Tuning a nanobody against the flagellar chaperone FliS

FliS, here from Gammaproteobacteria, is a secretion chaperone that holds flagellin before its export. The site addressed in this nanobody design was a helical surface that mixed charged, polar and hydrophobic side chains.

Target sequence: MFTEESGFDAYQQVDVEAQAAAASPYQLVLMLIEGFLDTLTRAEGHMEAKRFKEKGEAIARCLDIIGGLNSALDMERGGEMAEQMNRLYDFCSLRLFEASTGNDATKLAEVREVMTNIQEGWKNFGVAHGNN

Starting nanobody: QVQLVESGGGLVQPGRSLRLSCAASGYNIRFRLMAWYRQAPGKQRELVASITSRGSTNYADSVKGRFTISRDNGKNTVYLQMNSLKPEDTAVYYCNVNARDYWGQGTQVTVSS

The two are predicted to dock like this:
């Protein structure tokens, strides 16, 4: 049973890497954030419906996406902004973990707020700086 | 294929130390939240310690100051250093990645005089 879930995780890791190879850095970040928010919505639904296995799988995928976002940060070129983003991603990881272990939807809502704000900021950066 | 291999458990006397290891293969732990849980007979599985990708740690109150979670991303391994062991620490210890509902065999820790 879990071997199949392990294969699922390996598949998710390959998918994230393939997306990174296909997109510009800006587009990659937006794709990952959008995927995160979609998956978080699934986790929220599963938690509400008490489908705890599916909730755990969705949260684990959210954590994998956070890992991708962390790995994509350029701390030396990004300066203070990249460091702030890294801390926000780490906060989200902790809250996701706590939400899953305690089945605590309020922590999922906190994560959604942070990631939505990051998404909005990233979209505004793209408009203001001509990133298409 | 992803595997997490737990080791380091055993029978020890109170006050002694053990170091548990969780080696990952087919899976890079660098950007994952890792955790240790334990389950004593007849009790619910409980969180012992967690560590984020940046190295931020949290501990259950019952083990704070005695146990230390750490990670070595170069060896793709997570550790639990358990000092000043008590009979109440007797349990099967499980490694966990990214809060998944997956529980392998674990490693038995028995603290007994």
């Amino acid at each position: 049973m879990f071997t199949e879930e392990s294969g699922f995780d390996a598949y998710q890791q390959v998918d994230v890497e393939a997306q990174a190879a296909a997109a510009s850095p800006y587009q990659l970040v937006l794709m990952l954030i959008e995927g995160f928010l979609d998956t978080l919505t699934r986790a929220e639904g599963h938690m509400e419906a008490k489908r705890f296995k599916e909730k755990g799988e969705a949260i684990a995928r959210c954590l994998d996406i956070i890992g991708g976002l962390n790995s994509a940060l350029d701390m030396e070129r990004g300066g203070e902004m990249a460091e702030q983003m890294n801390r926000l991603y780490d906060f989200c990881s902790l809250r996701l973990f706590e939400a899953s272990t305690g089945n605590d939807a309020t922590k999922l809502a906190e994560v959604r707020e942070v990631m939505t704000n990051i998404q909005e900021g990233w979209k505004n950066f793209g408009v203001a700086h001509g990133n298409n | 294929q992803v595997q997490l291999v737990e080791s380091g458990g055993g029978l020890v006397q109170p006050g002694r130390s053990l170091r548990l290891s969780c080696a990952a293969s087919g899976y890079n732990i660098r950007f994952r939240l890792m955790a240790w849980y334990r389950q004593a007979p007849g009790k619910q599985r409980e969180l012992v310690a967690s560590i984020t990708s940046r190295g931020s740690t949290n501990y259950a109150d019952s083990v704070k100051g005695r146990f230390t979670i750490s990670r070595d991303n170069g060896k793709n391994t997570v550790y639990l250093q358990m000092n000043s062991l008590k009979p109440e620490d007797t349990a099967v210890y499980y490694c966990n990645v990214n809060a998944r509902d997956y529980w392998g065999q674990g490693t038995q820790v028995t603290v007994s005089s």

All structures and binding outcomes here were computed, so however reasonable they look, they remain unmeasured predictions. Residues are numbered sequentially along each chain, without an antibody numbering scheme.

At the start, the nanobody's first binding loop, CDR1, met the target's Asp64, Gly67, Asn70 and Ser71. CDR2 lay along the stretch from Glu83 to Leu94, and CDR3 reached Asp9, Ala60, Leu63 and Asp64. All three loops and the framework touched the target's Phe97. Each trial altered the best design so far, called the parent.

In trial 1, changing arginine 30 to lysine in CDR1 gave a better predicted binder. Neither side chain made lasting contact with FliS, and both are positively charged, so the contacts did not explain the gain. Lys30 was carried forward.

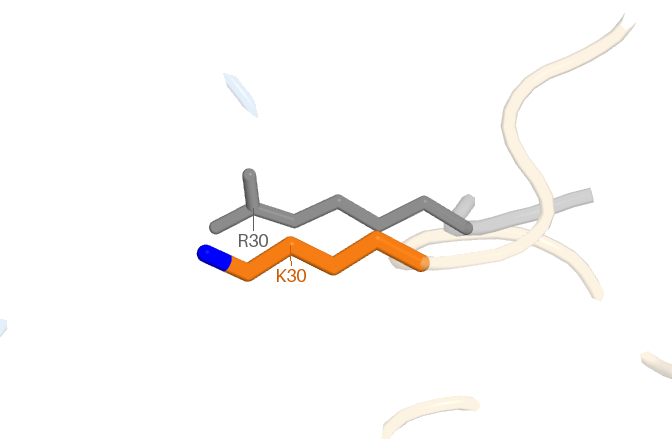
Arginine 30 to lysine, with the old side chain in gray and the new in orange; target residues, blue in the close-ups, are too distant to appear here. In every panel, a dashed line is a polar contact in that particular model; only those that persist from model to model count as bonds in the text.

Trial 2 combined arginine 32 to asparagine in CDR1 with threonine 52 to tyrosine and arginine 54 to histidine in CDR2, and computed binding went down sharply. In the parent, Arg32 only grazed FliS, but Thr52 hydrogen-bonded to the target's Asp90 and rested against Leu94, while Arg54 formed a salt bridge with Glu83 and a hydrogen bond with Asn86. The variant could not be placed reliably on the target. A bulky tyrosine may have crowded the space around Asp90, though no single substitution could be blamed. All three were dropped.

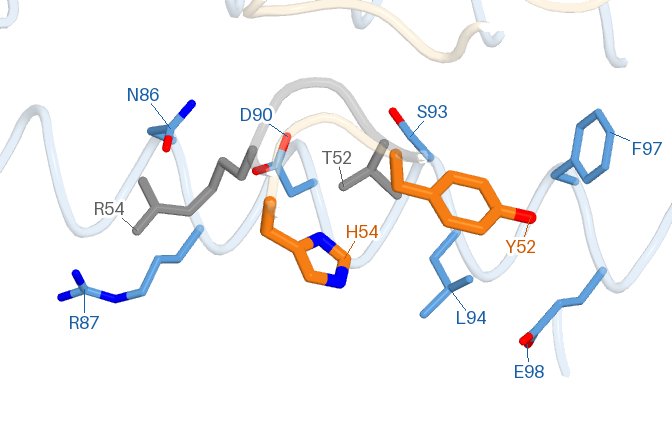
Arginine 54 to histidine and threonine 52 to tyrosine, with target residues including Asn86, Arg87, Asp90 and Leu94.

Trial 3 changed arginine 54 to leucine, and the variant outperformed the parent in silico. Leucine gave up the salt bridge to the target's Glu83 and the hydrogen bond to Asn86, but still lay against Asn86, Arg87 and Asp90 and kept the backbone hydrogen bond to Asp90. It also removed a positive charge from beside the target's Arg87. Relieving that repulsion while preserving the packing probably outweighed the lost polar bonds. Leu54 joined the parent.

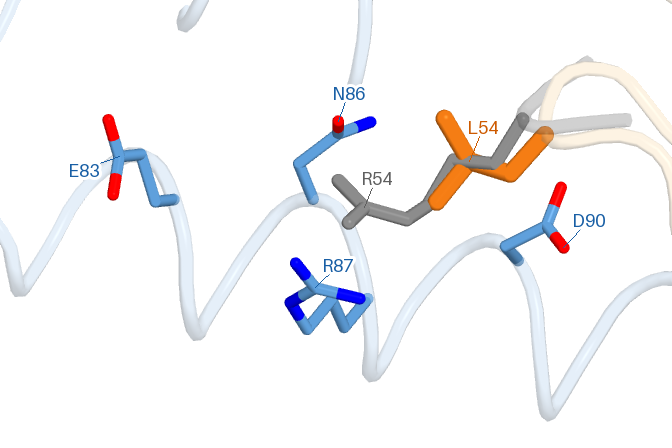
Arginine 54 to leucine, beside the target's Glu83, Asn86, Arg87 and Asp90.

With phenylalanine 31 to histidine in CDR1, trial 4 left computed binding about level. Both rings sat against the target's Gly67, Asn70 and Ser71, and histidine turned a packing contact with Asp74 into a hydrogen bond. Elsewhere, the binder's Asn98 gained a hydrogen bond to the backbone of Leu63, while its Arg100 lost a salt bridge to Asp64. These changes may have cancelled out, and the parent kept Phe31.

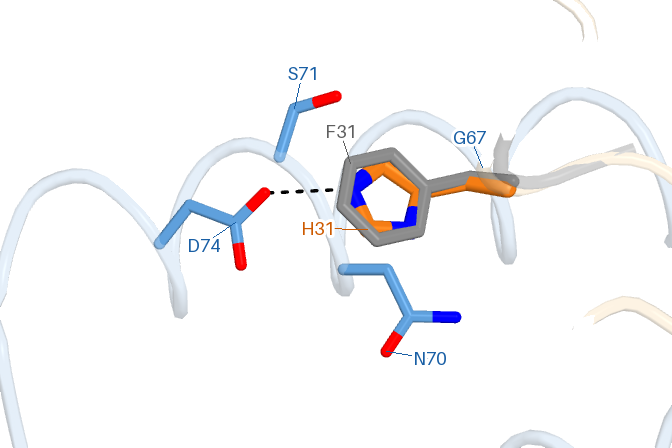
Phenylalanine 31 to histidine, with the target's Gly67, Asn70, Ser71 and Asp74.

Trial 5, threonine 52 to serine, produced a poorer predicted binder. Serine preserved the hydrogen bond to the target's Asp90 and the contact with Leu94. Nearby, the binder's Leu33 and Ser53 gained contacts, while its Asn58 lost a hydrogen bond to Glu98. The contacts gave no clear cause, although threonine's extra methyl group may have steadied the loop. Thr52 stayed.

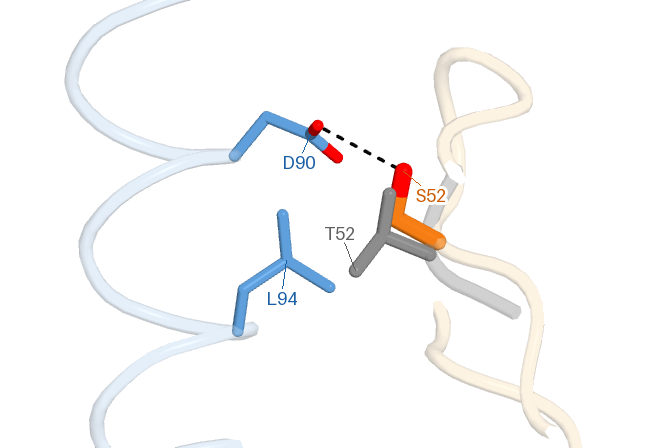
Threonine 52 to serine, next to the target's Asp90 and Leu94.

Trial 6 made a substitution in each loop: phenylalanine 31 to histidine, serine 53 to glutamate and alanine 99 to leucine. Computed binding went up. His31 stayed against the target's Asn70 and Ser71 but no longer reached Gly67 or Asp74. Glu53 retained the backbone hydrogen bond to Asp90 and added a hydrogen bond to Asn70, despite bringing its negative charge near Asp90. Leu99 spanned the target's Leu63 and Phe97, where alanine had touched only Phe97. The binder's Ser56 and Asn58 also settled against Leu94 and Phe97, respectively.

Since His31 alone had made little difference, fuller hydrophobic packing and the new hydrogen bond were plausible explanations, but their effects could not be separated. All three substitutions were carried forward.

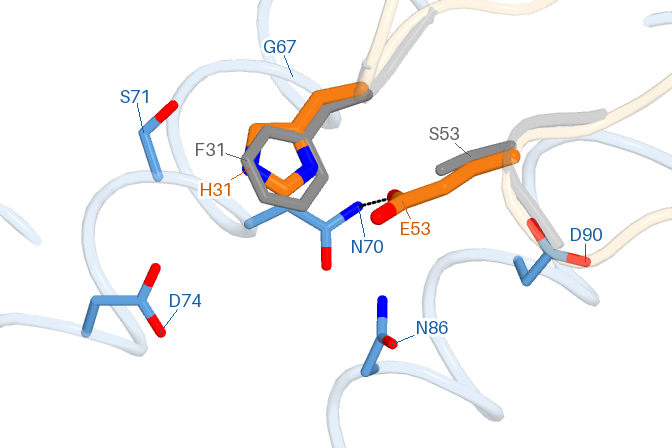
Phenylalanine 31 to histidine and serine 53 to glutamate, with target residues including Asn70, Ser71, Asp74 and Asp90.

In trial 7, leucine 54 to tyrosine underperformed the parent in silico by a wide margin. Tyrosine kept the contacts with the target's Asn86 and Asp90 and added a hydrogen bond to Asn86, but lost touch with Arg87. The binder's Lys30 gained a salt bridge to Asp74, and its Glu53 no longer sat close to Asp90, yet neither change compensated. A rigid, flat ring may have fitted this surface less well than leucine, which was retained.

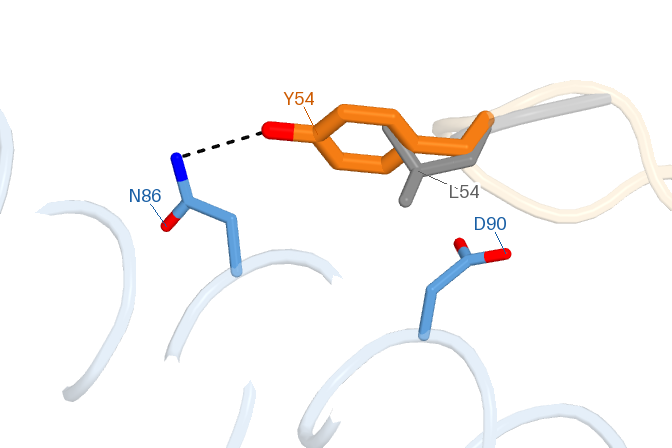
Leucine 54 to tyrosine near the target's Asn86 and Asp90, with the old binder laid onto the new pose.

Trial 8 took leucine 54 to phenylalanine and gave a much poorer predicted binder. Contact with the target's Arg87 disappeared again, with the same changes at the binder's Lys30 and Glu53. Because phenylalanine lacks tyrosine's hydroxyl, the shared ring was the likely problem, suggesting that shape mattered here as well as hydrophobicity. The parent was unchanged.

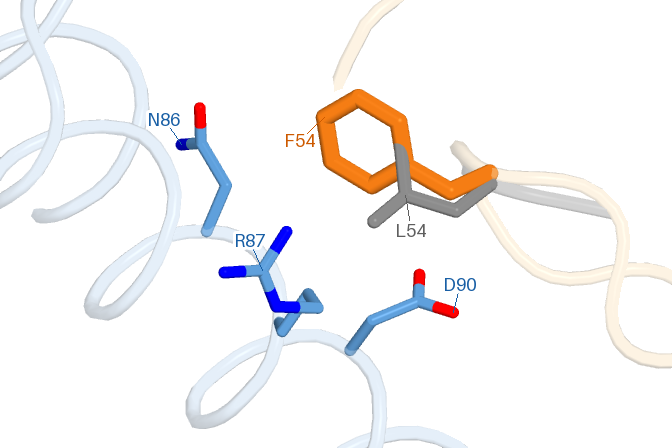
Leucine 54 to phenylalanine, with the target's Asn86, Arg87 and Asp90.

Trial 9 changed leucine 54 to isoleucine in CDR2, along with leucine 99 to phenylalanine and arginine 100 to tyrosine in CDR3. Computed binding fell steeply. The parent's leucines had covered the target's Asn86 to Asp90 patch and its Leu63 and Phe97, and Arg100 had paired with Asp64. No dependable arrangement of the new complex emerged. Added bulk in CDR3, the missing positive charge or altered branching at position 54 could each have contributed, and none was kept.

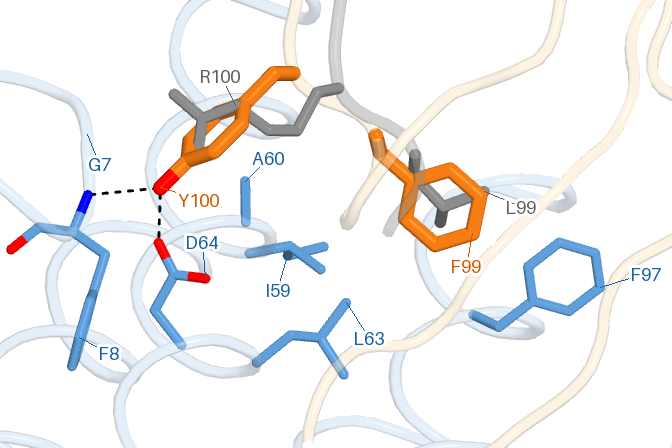
Leucine 99 to phenylalanine and arginine 100 to tyrosine, with target residues including Ala60, Leu63, Asp64 and Phe97.

Histidine 31 to aspartate, in trial 10, made a far poorer predicted binder. Histidine had leaned on the target's Asn70 and Ser71, whereas aspartate touched Gly67 and Asn70 and hydrogen-bonded to Ser71. The binder's Glu53 gained a hydrogen bond to Ser93, and its Ser56 left Leu94. A negative charge was perhaps unwelcome on a stretch flanked by the target's Asp64 and Asp74. His31 remained.

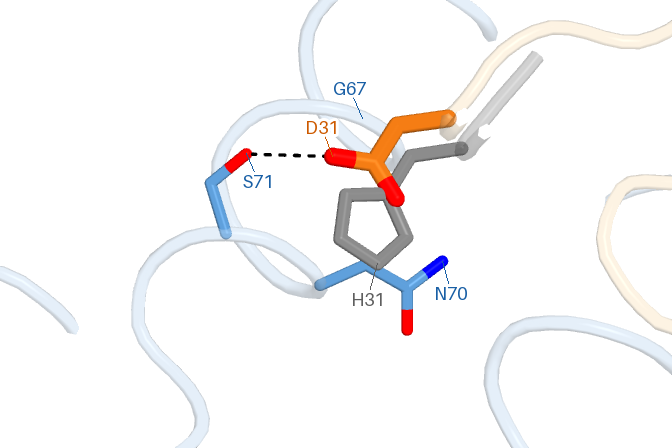
Histidine 31 to aspartate, against the target's Gly67, Asn70 and Ser71.

In trial 11, leucine 99 to isoleucine roughly matched the parent in silico. Isoleucine held the contacts with the target's Leu63 and Phe97 and also reached Ile59 and Ala60. Either aliphatic side chain apparently suited this hydrophobic patch, and touching more residues brought no clear benefit. The parent kept Leu99.

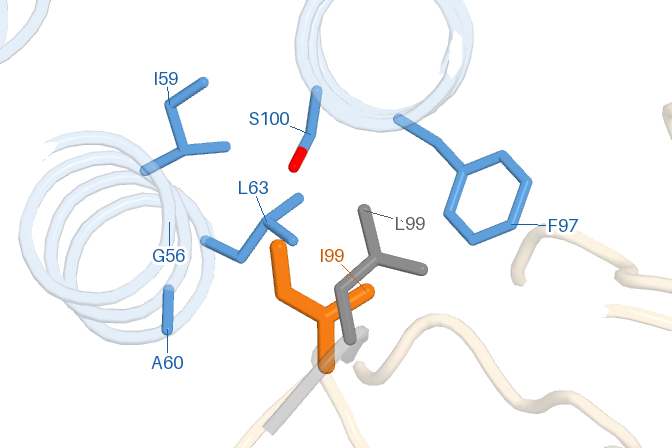
Leucine 99 to isoleucine, among target residues including Ile59, Ala60, Leu63 and Phe97.

Trial 12 changed histidine 31 to tyrosine, and computed binding went down. The larger ring added the target's Gly67 and Asp74 to the existing contacts and hydrogen-bonded to Asp74, which also formed a salt bridge with the binder's Lys30. These apparently favorable contacts did not account for the decline. The substitution was discarded.

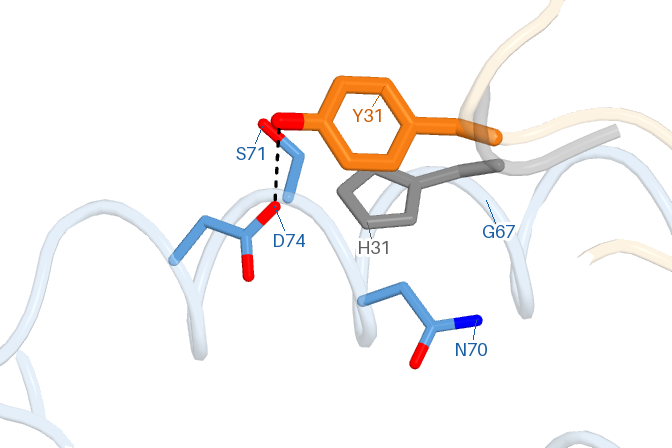
Histidine 31 to tyrosine with the target's Gly67, Asn70, Ser71 and Asp74, the old binder superimposed on the new pose.

In trial 13, leucine 33 to arginine in CDR1 heavily underperformed in silico. Leucine had nestled against the target's Ser93 and Phe97, and with arginine the nanobody's position became uncertain. Burying a long, charged side chain in that close contact would probably be costly. Leu33 was retained.

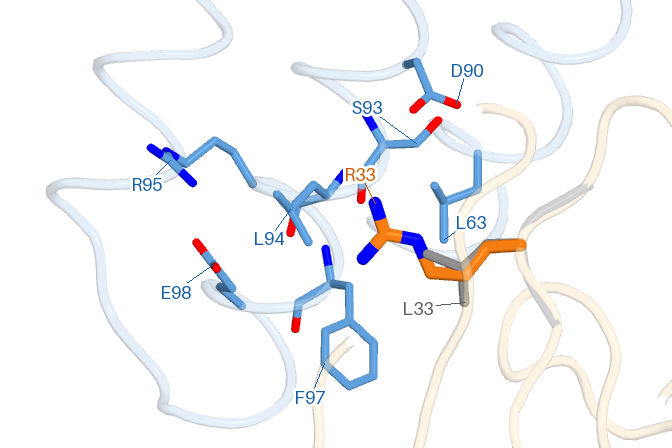
Leucine 33 to arginine near target residues including Ser93, Leu94 and Phe97, with the variant laid onto the parent's pose.

Trial 14, serine 50 to aspartate in CDR2, sent computed binding far down. The small, neutral serine had also rested on the target's Phe97, and the variant yielded no trustworthy model of the complex. A carboxylate there would likely have to shed water without finding a positive partner. Ser50 stayed in place.

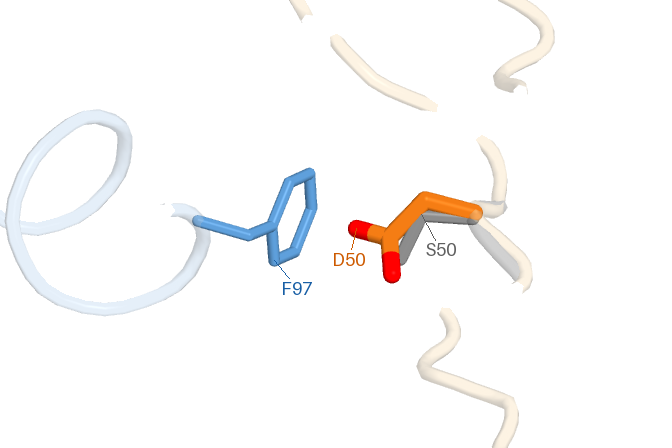
Serine 50 to aspartate beside the target's Phe97, with the variant superimposed on the parent's pose.

Trial 15 combined glutamate 53 to serine, serine 56 to threonine and arginine 100 to serine, giving a poorer predicted binder. Ser53 kept the backbone hydrogen bond to the target's Asp90 but lacked the bond to Asn70. Thr56 traded contact with Leu94 for a hydrogen bond to Asp90, and Ser100 offered nothing in place of the salt bridge to Asp64. Among other shifts, the binder's Asn58 left Phe97 and its Asp101 came near the like-charged Glu57. Any of these changes might have mattered, and the set was dropped.

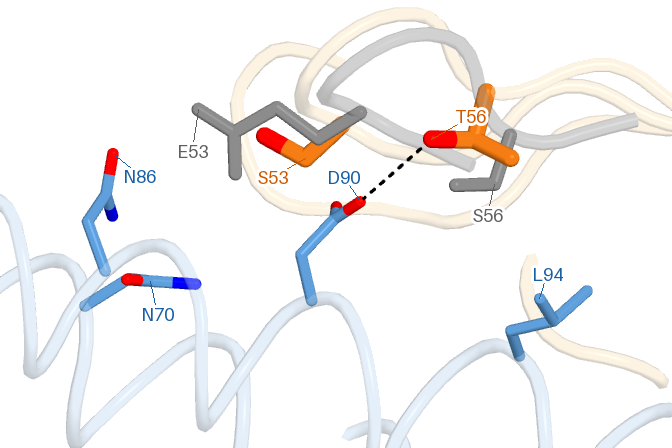
Glutamate 53 to serine and serine 56 to threonine, with the target's Asn70, Asn86, Asp90 and Leu94.

The best design overall came from trial 6 and differed from the start by Lys30, His31, Glu53, Leu54 and Leu99. It was a far better predicted binder than the starting nanobody, with a confidently modelled interface.

Final nanobody: QVQLVESGGGLVQPGRSLRLSCAASGYNIKHRLMAWYRQAPGKQRELVASITELGSTNYADSVKGRFTISRDNGKNTVYLQMNSLKPEDTAVYYCNVNLRDYWGQGTQVTVSS

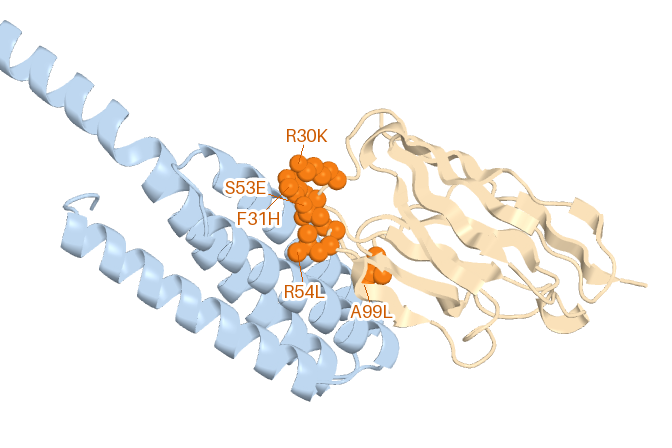
The whole final complex, with FliS in pale blue, the nanobody in pale orange and the side chains that differ from the start as orange spheres.

The predictions favored a binder that surrounded the target's Phe97 with uncharged side chains: Leu33, Leu47, Ser50, Asn58, and a leucine or isoleucine at position 99 that also reached Leu63. Around the target's Asp90, they favored threonine at binder position 52 for hydrogen bonding and leucine at 54 for packing. Histidine or phenylalanine served at position 31, and lysine was preferred at 30 for unclear reasons. The best design also linked its Glu53 to the target's Asn70, and its Asn98 and Arg100 to Asp64, although none of these was tested alone.

The predictions disfavored arginine at 33 and aspartate at 50, both beside the target's Phe97, as well as aromatic rings at 54, serine at 52, and aspartate or tyrosine at 31. On this surface, suitable shape and charge appeared to matter more to computed binding than extra contacts did.